The target was the flagellar basal body rod protein FlgB.

Target sequence: MLDDVTSVTLQAAMTGLAQRQRVTANNIANVETSGYIAQRVSFEDSLASAFNAGNPASTVVQQTASTDNSGVNGNNVNLSSEIVIDEETTMQNQLVAGALTAKYGLISTVLQG

Starting binder sequence: PKWLVVVLKLEGGVVTLLDDYFSDKDTPEDAVEEAIERNDIKPNEYDVNGPPVLVREDPDSKILVVLWRLG

Structure prediction before any mutation:
Amino acid sequence: MLDDVTSVTLQAAMTGLAQRQRVTANNIANVETSGYIAQRVSFEDSLASAFNAGNPASTVVQQTASTDNSGVNGNNVNLSSEIVIDEETTMQNQLVAGALTAKYGLISTVLQG
Amino acid sequence: PKWLVVVLKLEGGVVTLLDDYFSDKDTPEDAVEEAIERNDIKPNEYDVNGPPVLVREDPDSKILVVLWRLG
């Protein structure tokens, strides 16, 4: 059964947030890896476009290389930025997952902030 | 519509969905006020500096208004 438009839009957002969370975690894990280029995830503009085209499920989650300046070892991870992204993305992902779970009648675990 | 609006209540370790809808308001602040009015929430204090927005009802429950920009 196809869910209503709000549910499908939230599912698409959750997919994008989950990918951003994974990519940010990989960036942090590689903060000291010589030559590592941080990756960034973008999906919000695609989500809005897909929603307005009547098909939020067609949202495209893009992953691209960061253009931030590299340090002497060729690694361009900015740890402070990655930590902020990770915290914000984790919270948003958990709120969207909680909303979807509540919407379908399941009890969800509240995150302790 | 300009926003996907999701209103959540967090109480006693439980998340309850109060509302989810699409809003035509011009600003996120107006969308939050709309969500508050739609759900008869009595905010003691809240901050509209980006999503999610915390609207507190009492010490043991929190209302979160989450906005996703669509337009």

All structures and binding outcomes described here were computed predictions, not measurements.

The first variant changed binder Lys25 to Glu and Glu45 to Asp, two loop residues with no lasting contact with the target. The computed result was essentially unaltered binding. Neither new side chain engaged FlgB, although binder Asp20 now rested against target Thr6. Even a charge reversal was tolerated, probably because it lay away from the interface. The starting design remained the template.

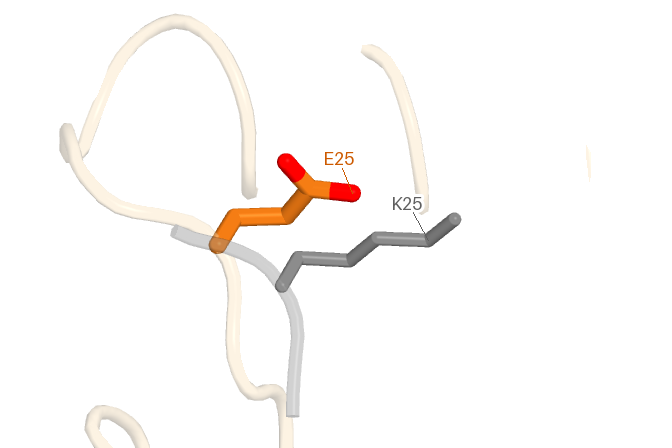
Lys25 to Glu, with the old side chain in gray and the new in orange; target residues, blue in close-ups, are too distant to appear here. Each close-up shows one of several predicted models, with close polar atoms joined by dashes; only those that persist from model to model count as bonds in the text.

Binder Leu8 to Phe, in the first strand, was paired with Phe22 to Ile, in the second. Leu8 had touched target Leu95 and Ala99, and Phe22 had lain against target Val5, Thr6 and Phe51. The variant was predicted to associate about as readily as the template and was not kept. Phe8 retained both partners, while Ile22 lost Val5. The binder shifted, bringing its Leu17 to target Ala102 but parting its Pro1, Val6 and Trp68 from target Phe51, Leu10 and Ala13, respectively. Both positions stayed hydrophobic, which may explain the tolerance.

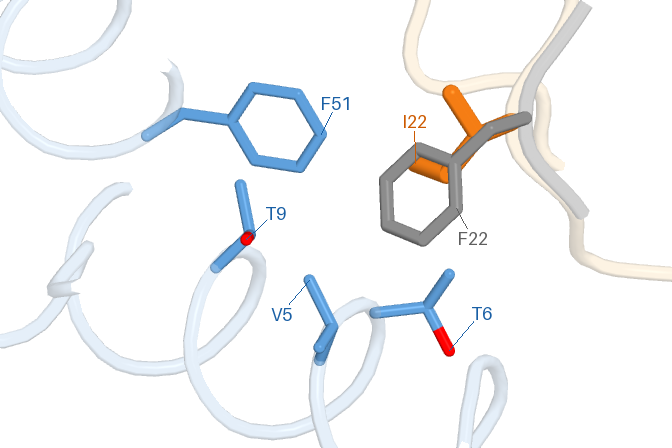
Phe22 to Ile, with target Val5, Thr6, Thr9 and Phe51.

Gly50 to Lys added a side chain at a binder loop position that had no regular partner on FlgB. The change improved predicted binding, and this variant became the template. Lys50 made no persistent contact either, so contacts did not explain the gain. A longer-range attraction to the acidic target, or a less flexible loop, might have contributed.

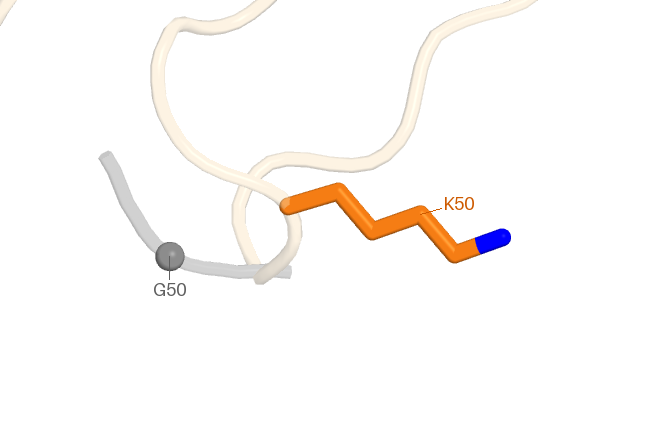
Gly50 to Lys, with the old binder laid onto the new pose and no target residue near enough to draw.

Binder Phe22 to Leu came together with Pro51 to Thr. Phe22 had contacted target Val5, Thr6 and Phe51, while the loop residue Pro51 had only grazed target Glu88 and Gln92. In this variant the modelled association was weaker than in the template. Both new residues kept the same neighbors, but binder Val15 lost target Gly98. Since isoleucine had been tolerated at position 22, the loss of proline's backbone constraint was a plausible cause, though the two changes were not separated.

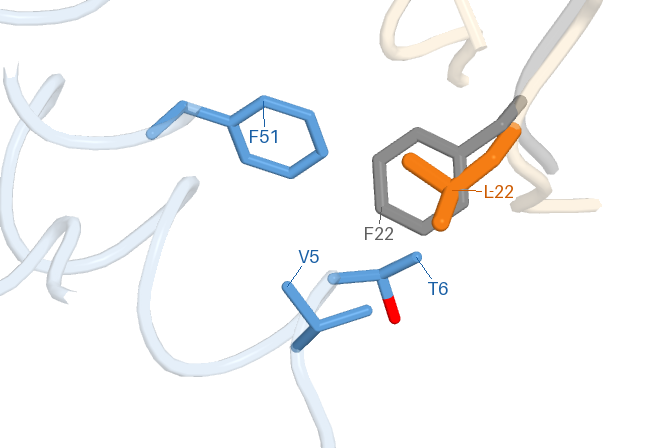
Phe22 to Leu, with target Val5, Thr6 and Phe51.

Leu17 to Tyr altered a residue of the binder's second strand that had leaned on target Lys103. The resulting interface was predicted to bind worse. Tyr17 touched target Ala102 as well as Lys103, while binder Val15 again parted from target Gly98. The larger, rigid ring may have propped this stretch of strand away from the target helix, making one contact at the expense of another.

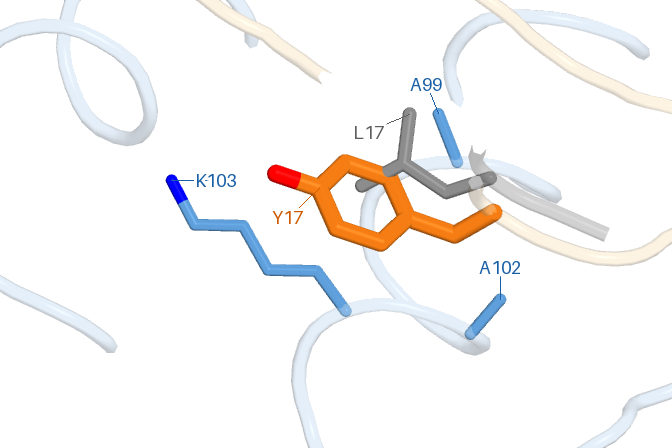
Binder Leu17 to Tyr, with target Ala99, Ala102 and Lys103.

In the binder's fourth strand, Trp68 to Leu replaced a ring system that had nestled among target Ala13, Leu17, Phe43 and Val96. The calculation gave far weaker binding. The variant could not be placed reliably on FlgB, so no new contacts could be assigned. Leucine presumably lacked the reach and flat surface needed to span this broad hydrophobic patch.

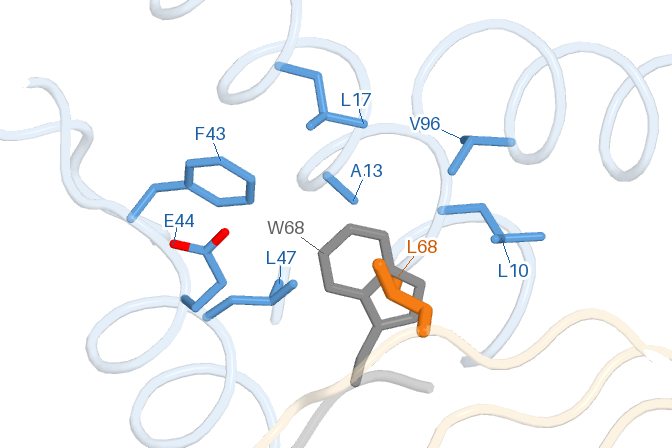
Trp68 to Leu, with target residues including Leu10, Ala13, Leu17, Phe43 and Val96.

Pro1 to Glu changed the binder's N-terminal residue, which had rested on target Phe51. This variant was expected to associate less readily than the template. Glu1 only brushed target Phe51 and Asn52. A proline ring offers a compact nonpolar surface to an aromatic face, whereas the charged glutamate probably preferred to remain in water.

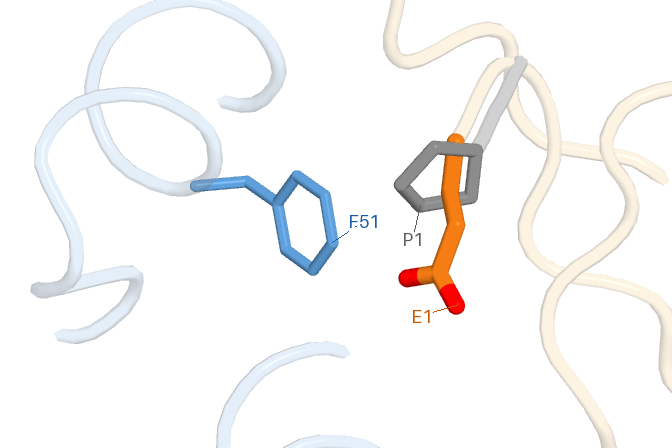
Pro1 to Glu, with target Phe51.

Val66 to Leu lengthened a side chain in the binder's fourth strand that had touched target Leu95. The change merited attention because it greatly improved predicted binding, and it joined Lys50 in the template. Leu66 had the same partner as valine. Its extra carbon and more distant branch point probably allowed a closer fit against Leu95, although the identity of the contacts alone did not explain so large a gain.

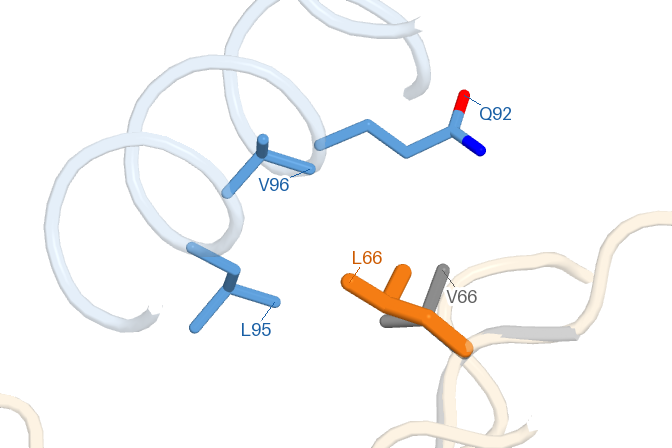
Val66 to Leu, with target Gln92, Leu95 and Val96.

Leu66 to Trp further enlarged the same binder side chain, which had lain against target Leu95. The predicted attachment was weaker than in the template. Trp66 reached target Gln92, Leu95 and Val96, and binder Leu10 also met Leu95. Nearby, binder Trp68 gained target Phe43 but lost target Leu10 and Val96. The indole may have crowded its neighbor, suggesting an optimum size at position 66, above valine and below tryptophan.

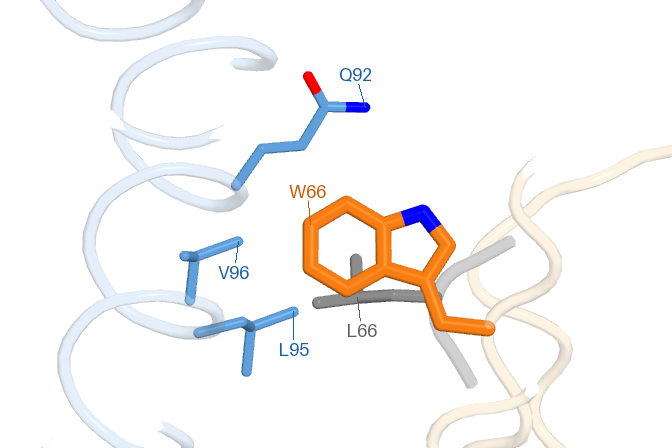
Leu66 to Trp, with target Gln92, Leu95 and Val96.

Arg69 to Met removed a charge from the binder's fourth strand, where arginine had made glancing contact with target Glu44 and Ala48. The modelled interface bound far worse. Met69 merely skimmed Ala48, and the binder moved on the target. A nonpolar side chain may have been ill suited to this acidic edge, but such faint contacts hardly accounted for the size of the loss.

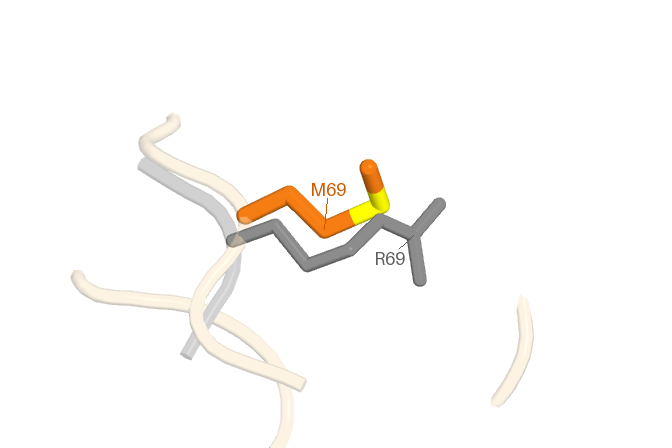
Arg69 to Met, with no target residue near enough to draw.

Lys50 to Tyr returned to the binder loop position where lysine had formed no lasting contact. The computed result was weaker binding, so lysine stayed. Tyr50 came just within reach of target Glu88. Lysine had now outperformed both glycine and tyrosine, which was consistent with a benefit from positive charge near an acidic surface, without proving it.

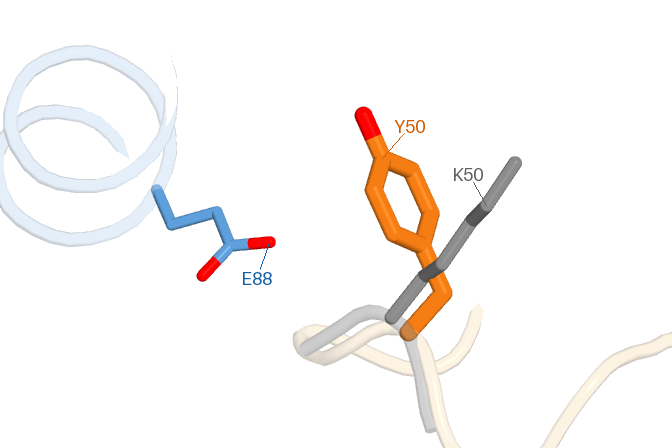
Lys50 to Tyr, with target Glu88.

Asp20 to Trp, in the binder's second strand, replaced a residue that had formed a salt bridge with target Lys103. The variant was predicted to associate far less readily than the template. Trp20 lay against target Thr6 and Leu10, and the salt bridge was gone. The added nonpolar contact apparently could not repay the lost charge pairing, and the bulk of the ring may have added to the cost.

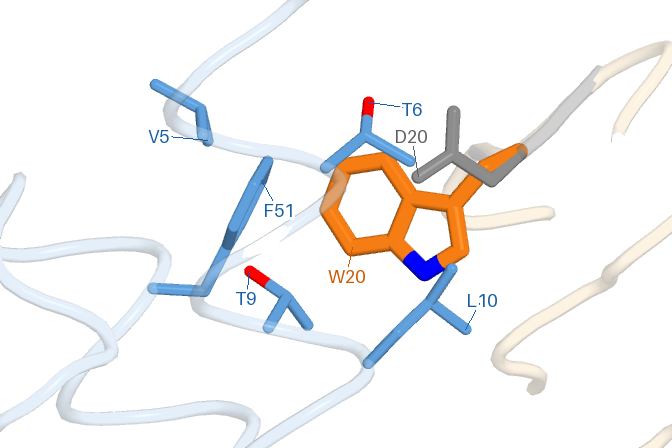
Asp20 to Trp, with the old binder laid onto the new pose beside target Val5, Thr6, Thr9, Leu10 and Phe51.

Leu64 to Phe and Trp68 to Phe were combined in the binder's fourth strand. In the template, Leu64 had touched target Leu95, and Trp68 target Leu10, Ala13, Leu47 and Val96. The pair improved predicted binding, and both changes entered the template. Each ring kept the old partners, with Phe64 adding target Met91 and Phe68 adding target Leu17. Binder Pro52 also reached target Gln92, and binder Arg69 formed a salt bridge with target Asp45. The strand may have settled more evenly against the helices, but neither change could be credited alone.

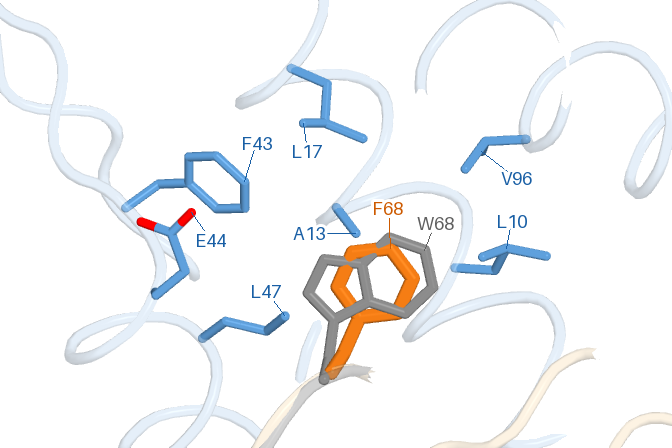
Trp68 to Phe, with target residues including Leu10, Ala13, Leu17, Leu47 and Val96.

Binder Phe64 to Val was combined with Leu70 to Glu. Phe64 had covered target Met91 and Leu95, while Leu70, in the C-terminal loop, had touched target Phe51 and hydrogen bonded through its backbone to target Asn52. The predicted association was far weaker than in the template, and no dependable binding arrangement emerged. Shrinking one hydrophobic side chain and charging another probably loosened both ends of the strand, in unknown proportions.

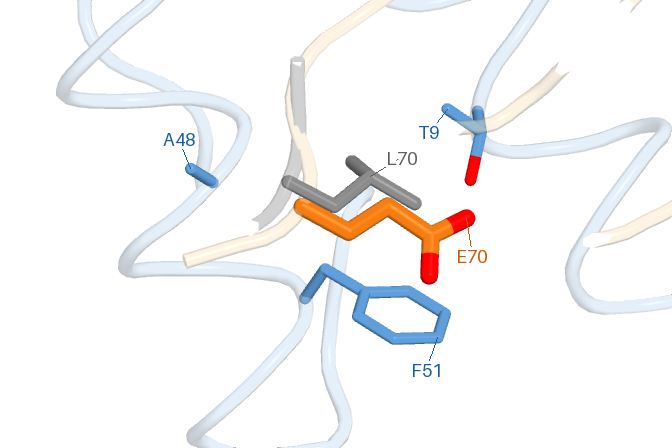
Leu70 to Glu, with target Thr9, Ala48 and Phe51.

Another variant changed binder Leu4 to Tyr and Leu70 to Phe. Leu4, in the first strand, had fitted against target Thr6, Thr9 and Leu10, and Leu70 had engaged target Phe51 and Asn52. This interface was computed to bind far worse. Tyr4 kept its partners and added a hydrogen bond to the backbone of Thr6, while Phe70 touched target Leu47 and Phe51 but lacked the bond to Asn52. Binder Phe22 gained target Thr9, binder Phe68 traded target Leu10 and Val96 for Phe43, and binder Asp20 lost its hydrogen bond to Thr6. One or both rings may have been too bulky to leave the surrounding fit intact.

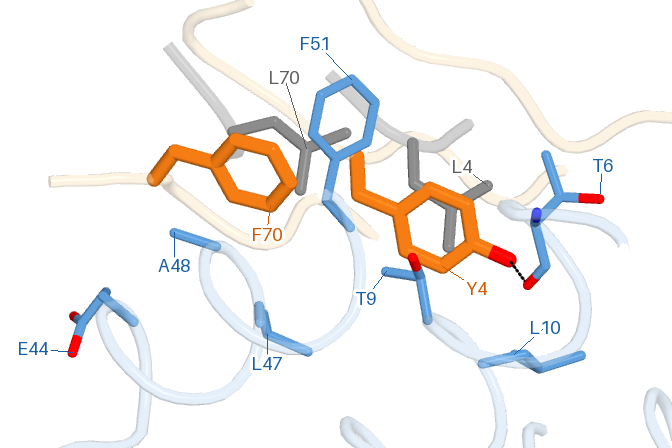
Leu4 to Tyr and Leu70 to Phe, with target residues including Thr6, Thr9, Leu10, Leu47 and Phe51.

Phe68 to Tyr added a hydroxyl to the binder ring that had sat among target Leu10, Ala13, Leu17, Leu47 and Val96. Computed binding was about the same, and the template kept phenylalanine. Tyr68 retained target Leu10, Ala13 and Leu47, while binder Leu66 lost target Leu95. With tryptophan, phenylalanine and tyrosine all accommodated, unlike leucine, the site seemed to need an aromatic ring more than any particular one.

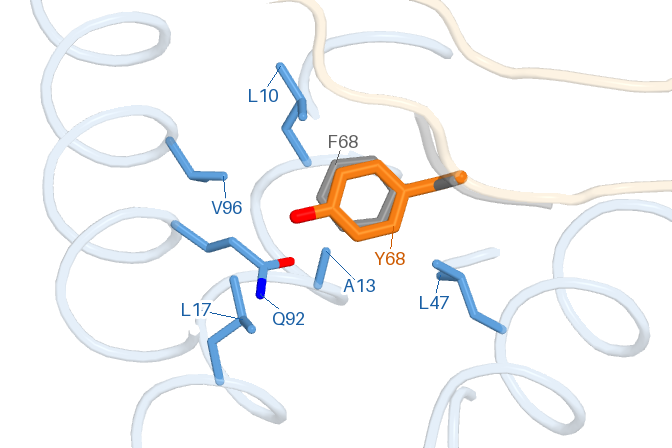
Phe68 to Tyr, with target Leu10, Ala13, Leu17, Leu47, Gln92 and Val96.

Binder Val15 to Thr was paired with Leu70 to Asn. Val15, in the second strand, had lain over target Gly98, and Leu70 had met target Phe51 and Asn52. The variant was expected to associate far less readily than the template. Thr15 stayed on Gly98, and Asn70 touched Phe51 and Asn52, hydrogen bonding to the latter's backbone. Binder Pro51 gained target Gln92, but binder Val6 lost target Leu10, and target Thr6 lost both its hydrogen bond with binder Asp20 and its contact with binder Phe22. Burying polar groups carries a cost in lost hydration, which either change might have incurred.

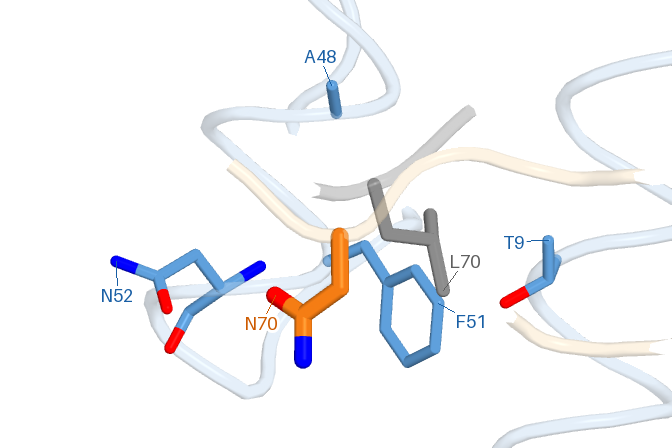
Leu70 to Asn, with target Thr9, Ala48, Phe51 and Asn52.

Val14 to Leu lengthened a residue of the binder's second strand that had no sustained contact with FlgB. The change merited attention because it left predicted binding about where it was, unlike the same exchange at position 66. Leu14 found no regular partner and was not carried forward. Adjacent side chains in a strand point in opposite directions, so it probably faced away from the surface that binder Val15 contacted.

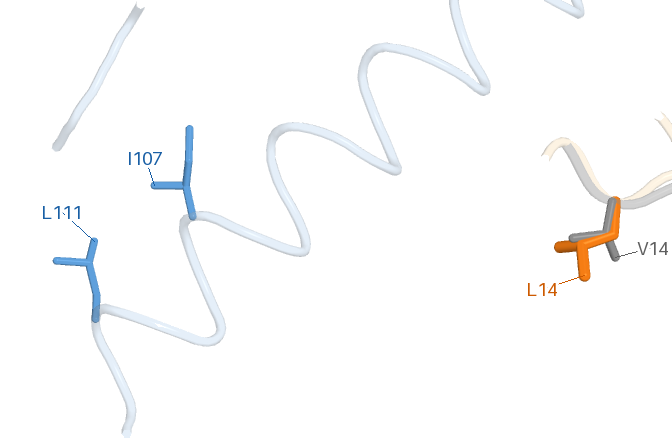
Val14 to Leu, with target Ile107 and Leu111.

Arg69 to Asn replaced the binder arginine that, in this template, had formed a salt bridge with target Asp45. The modelled association was about as strong as in the template, which was retained. Asn69 made only marginal contact with target Glu44 and Ala48. The salt bridge thus appeared dispensable. The earlier loss with methionine may have reflected its nonpolar character more than the missing charge, although it was tested in a different template.

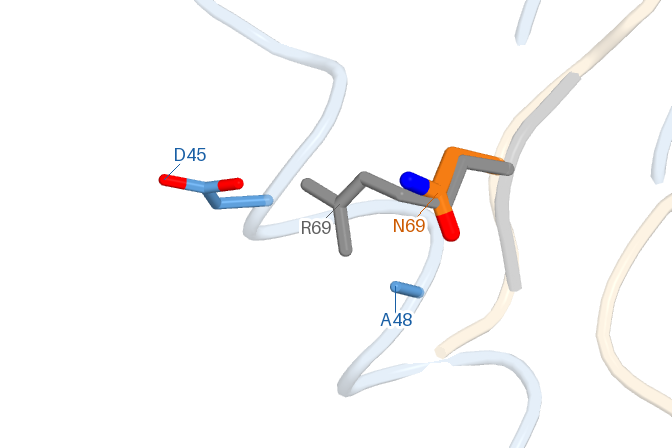
Arg69 to Asn, with target Asp45 and Ala48.

The best design overall carried Gly50 to Lys, Leu64 to Phe, Val66 to Leu and Trp68 to Phe. It was predicted to bind far better than the starting design, and its interface was modelled with confidence.

Final binder sequence: PKWLVVVLKLEGGVVTLLDDYFSDKDTPEDAVEEAIERNDIKPNEYDVNKPPVLVREDPDSKIFVLLFRLG

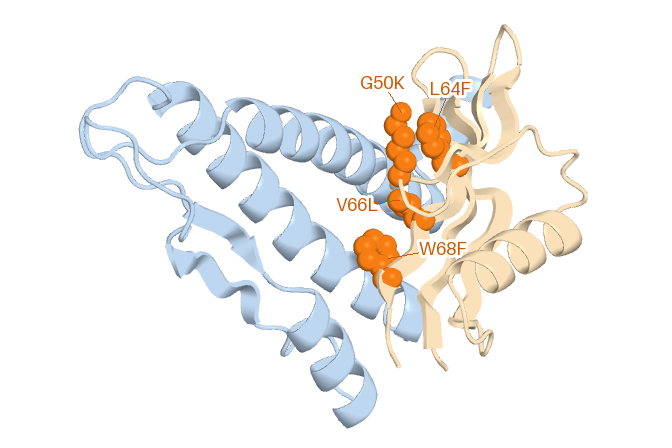
The whole final complex, with the target in pale blue, the binder in pale orange and the side chains that differ from the start as orange spheres.

The predictions favored a binder that laid hydrophobic strands against the helices of FlgB, with side chains closely matched in size. Along the fourth strand, they favored an aromatic ring at position 68 for the patch around target Leu10, Ala13, Leu47 and Val96, and leucine at position 66 for target Leu95. Binder Phe64 extended this surface to target Met91, though its benefit was seen only together with Phe68. Target Phe51 was best served by nonpolar partners, namely binder Pro1, Phe22 and Leu70. Every replacement of Leu70 fared far worse, but each came with a second change.

Around this core, the predictions favored binder Asp20 opposite target Lys103, lysine at position 50 and a polar residue at position 69. They argued against a large ring at binder position 17, 20 or 66, leucine at 68 and glutamate at 1, and less certainly against enlarging Leu4 or Leu70, shrinking Phe64, replacing Pro51 or making Val15 or Leu70 polar. Reaching additional target residues was not enough to improve predicted binding when the neighboring contacts gave way.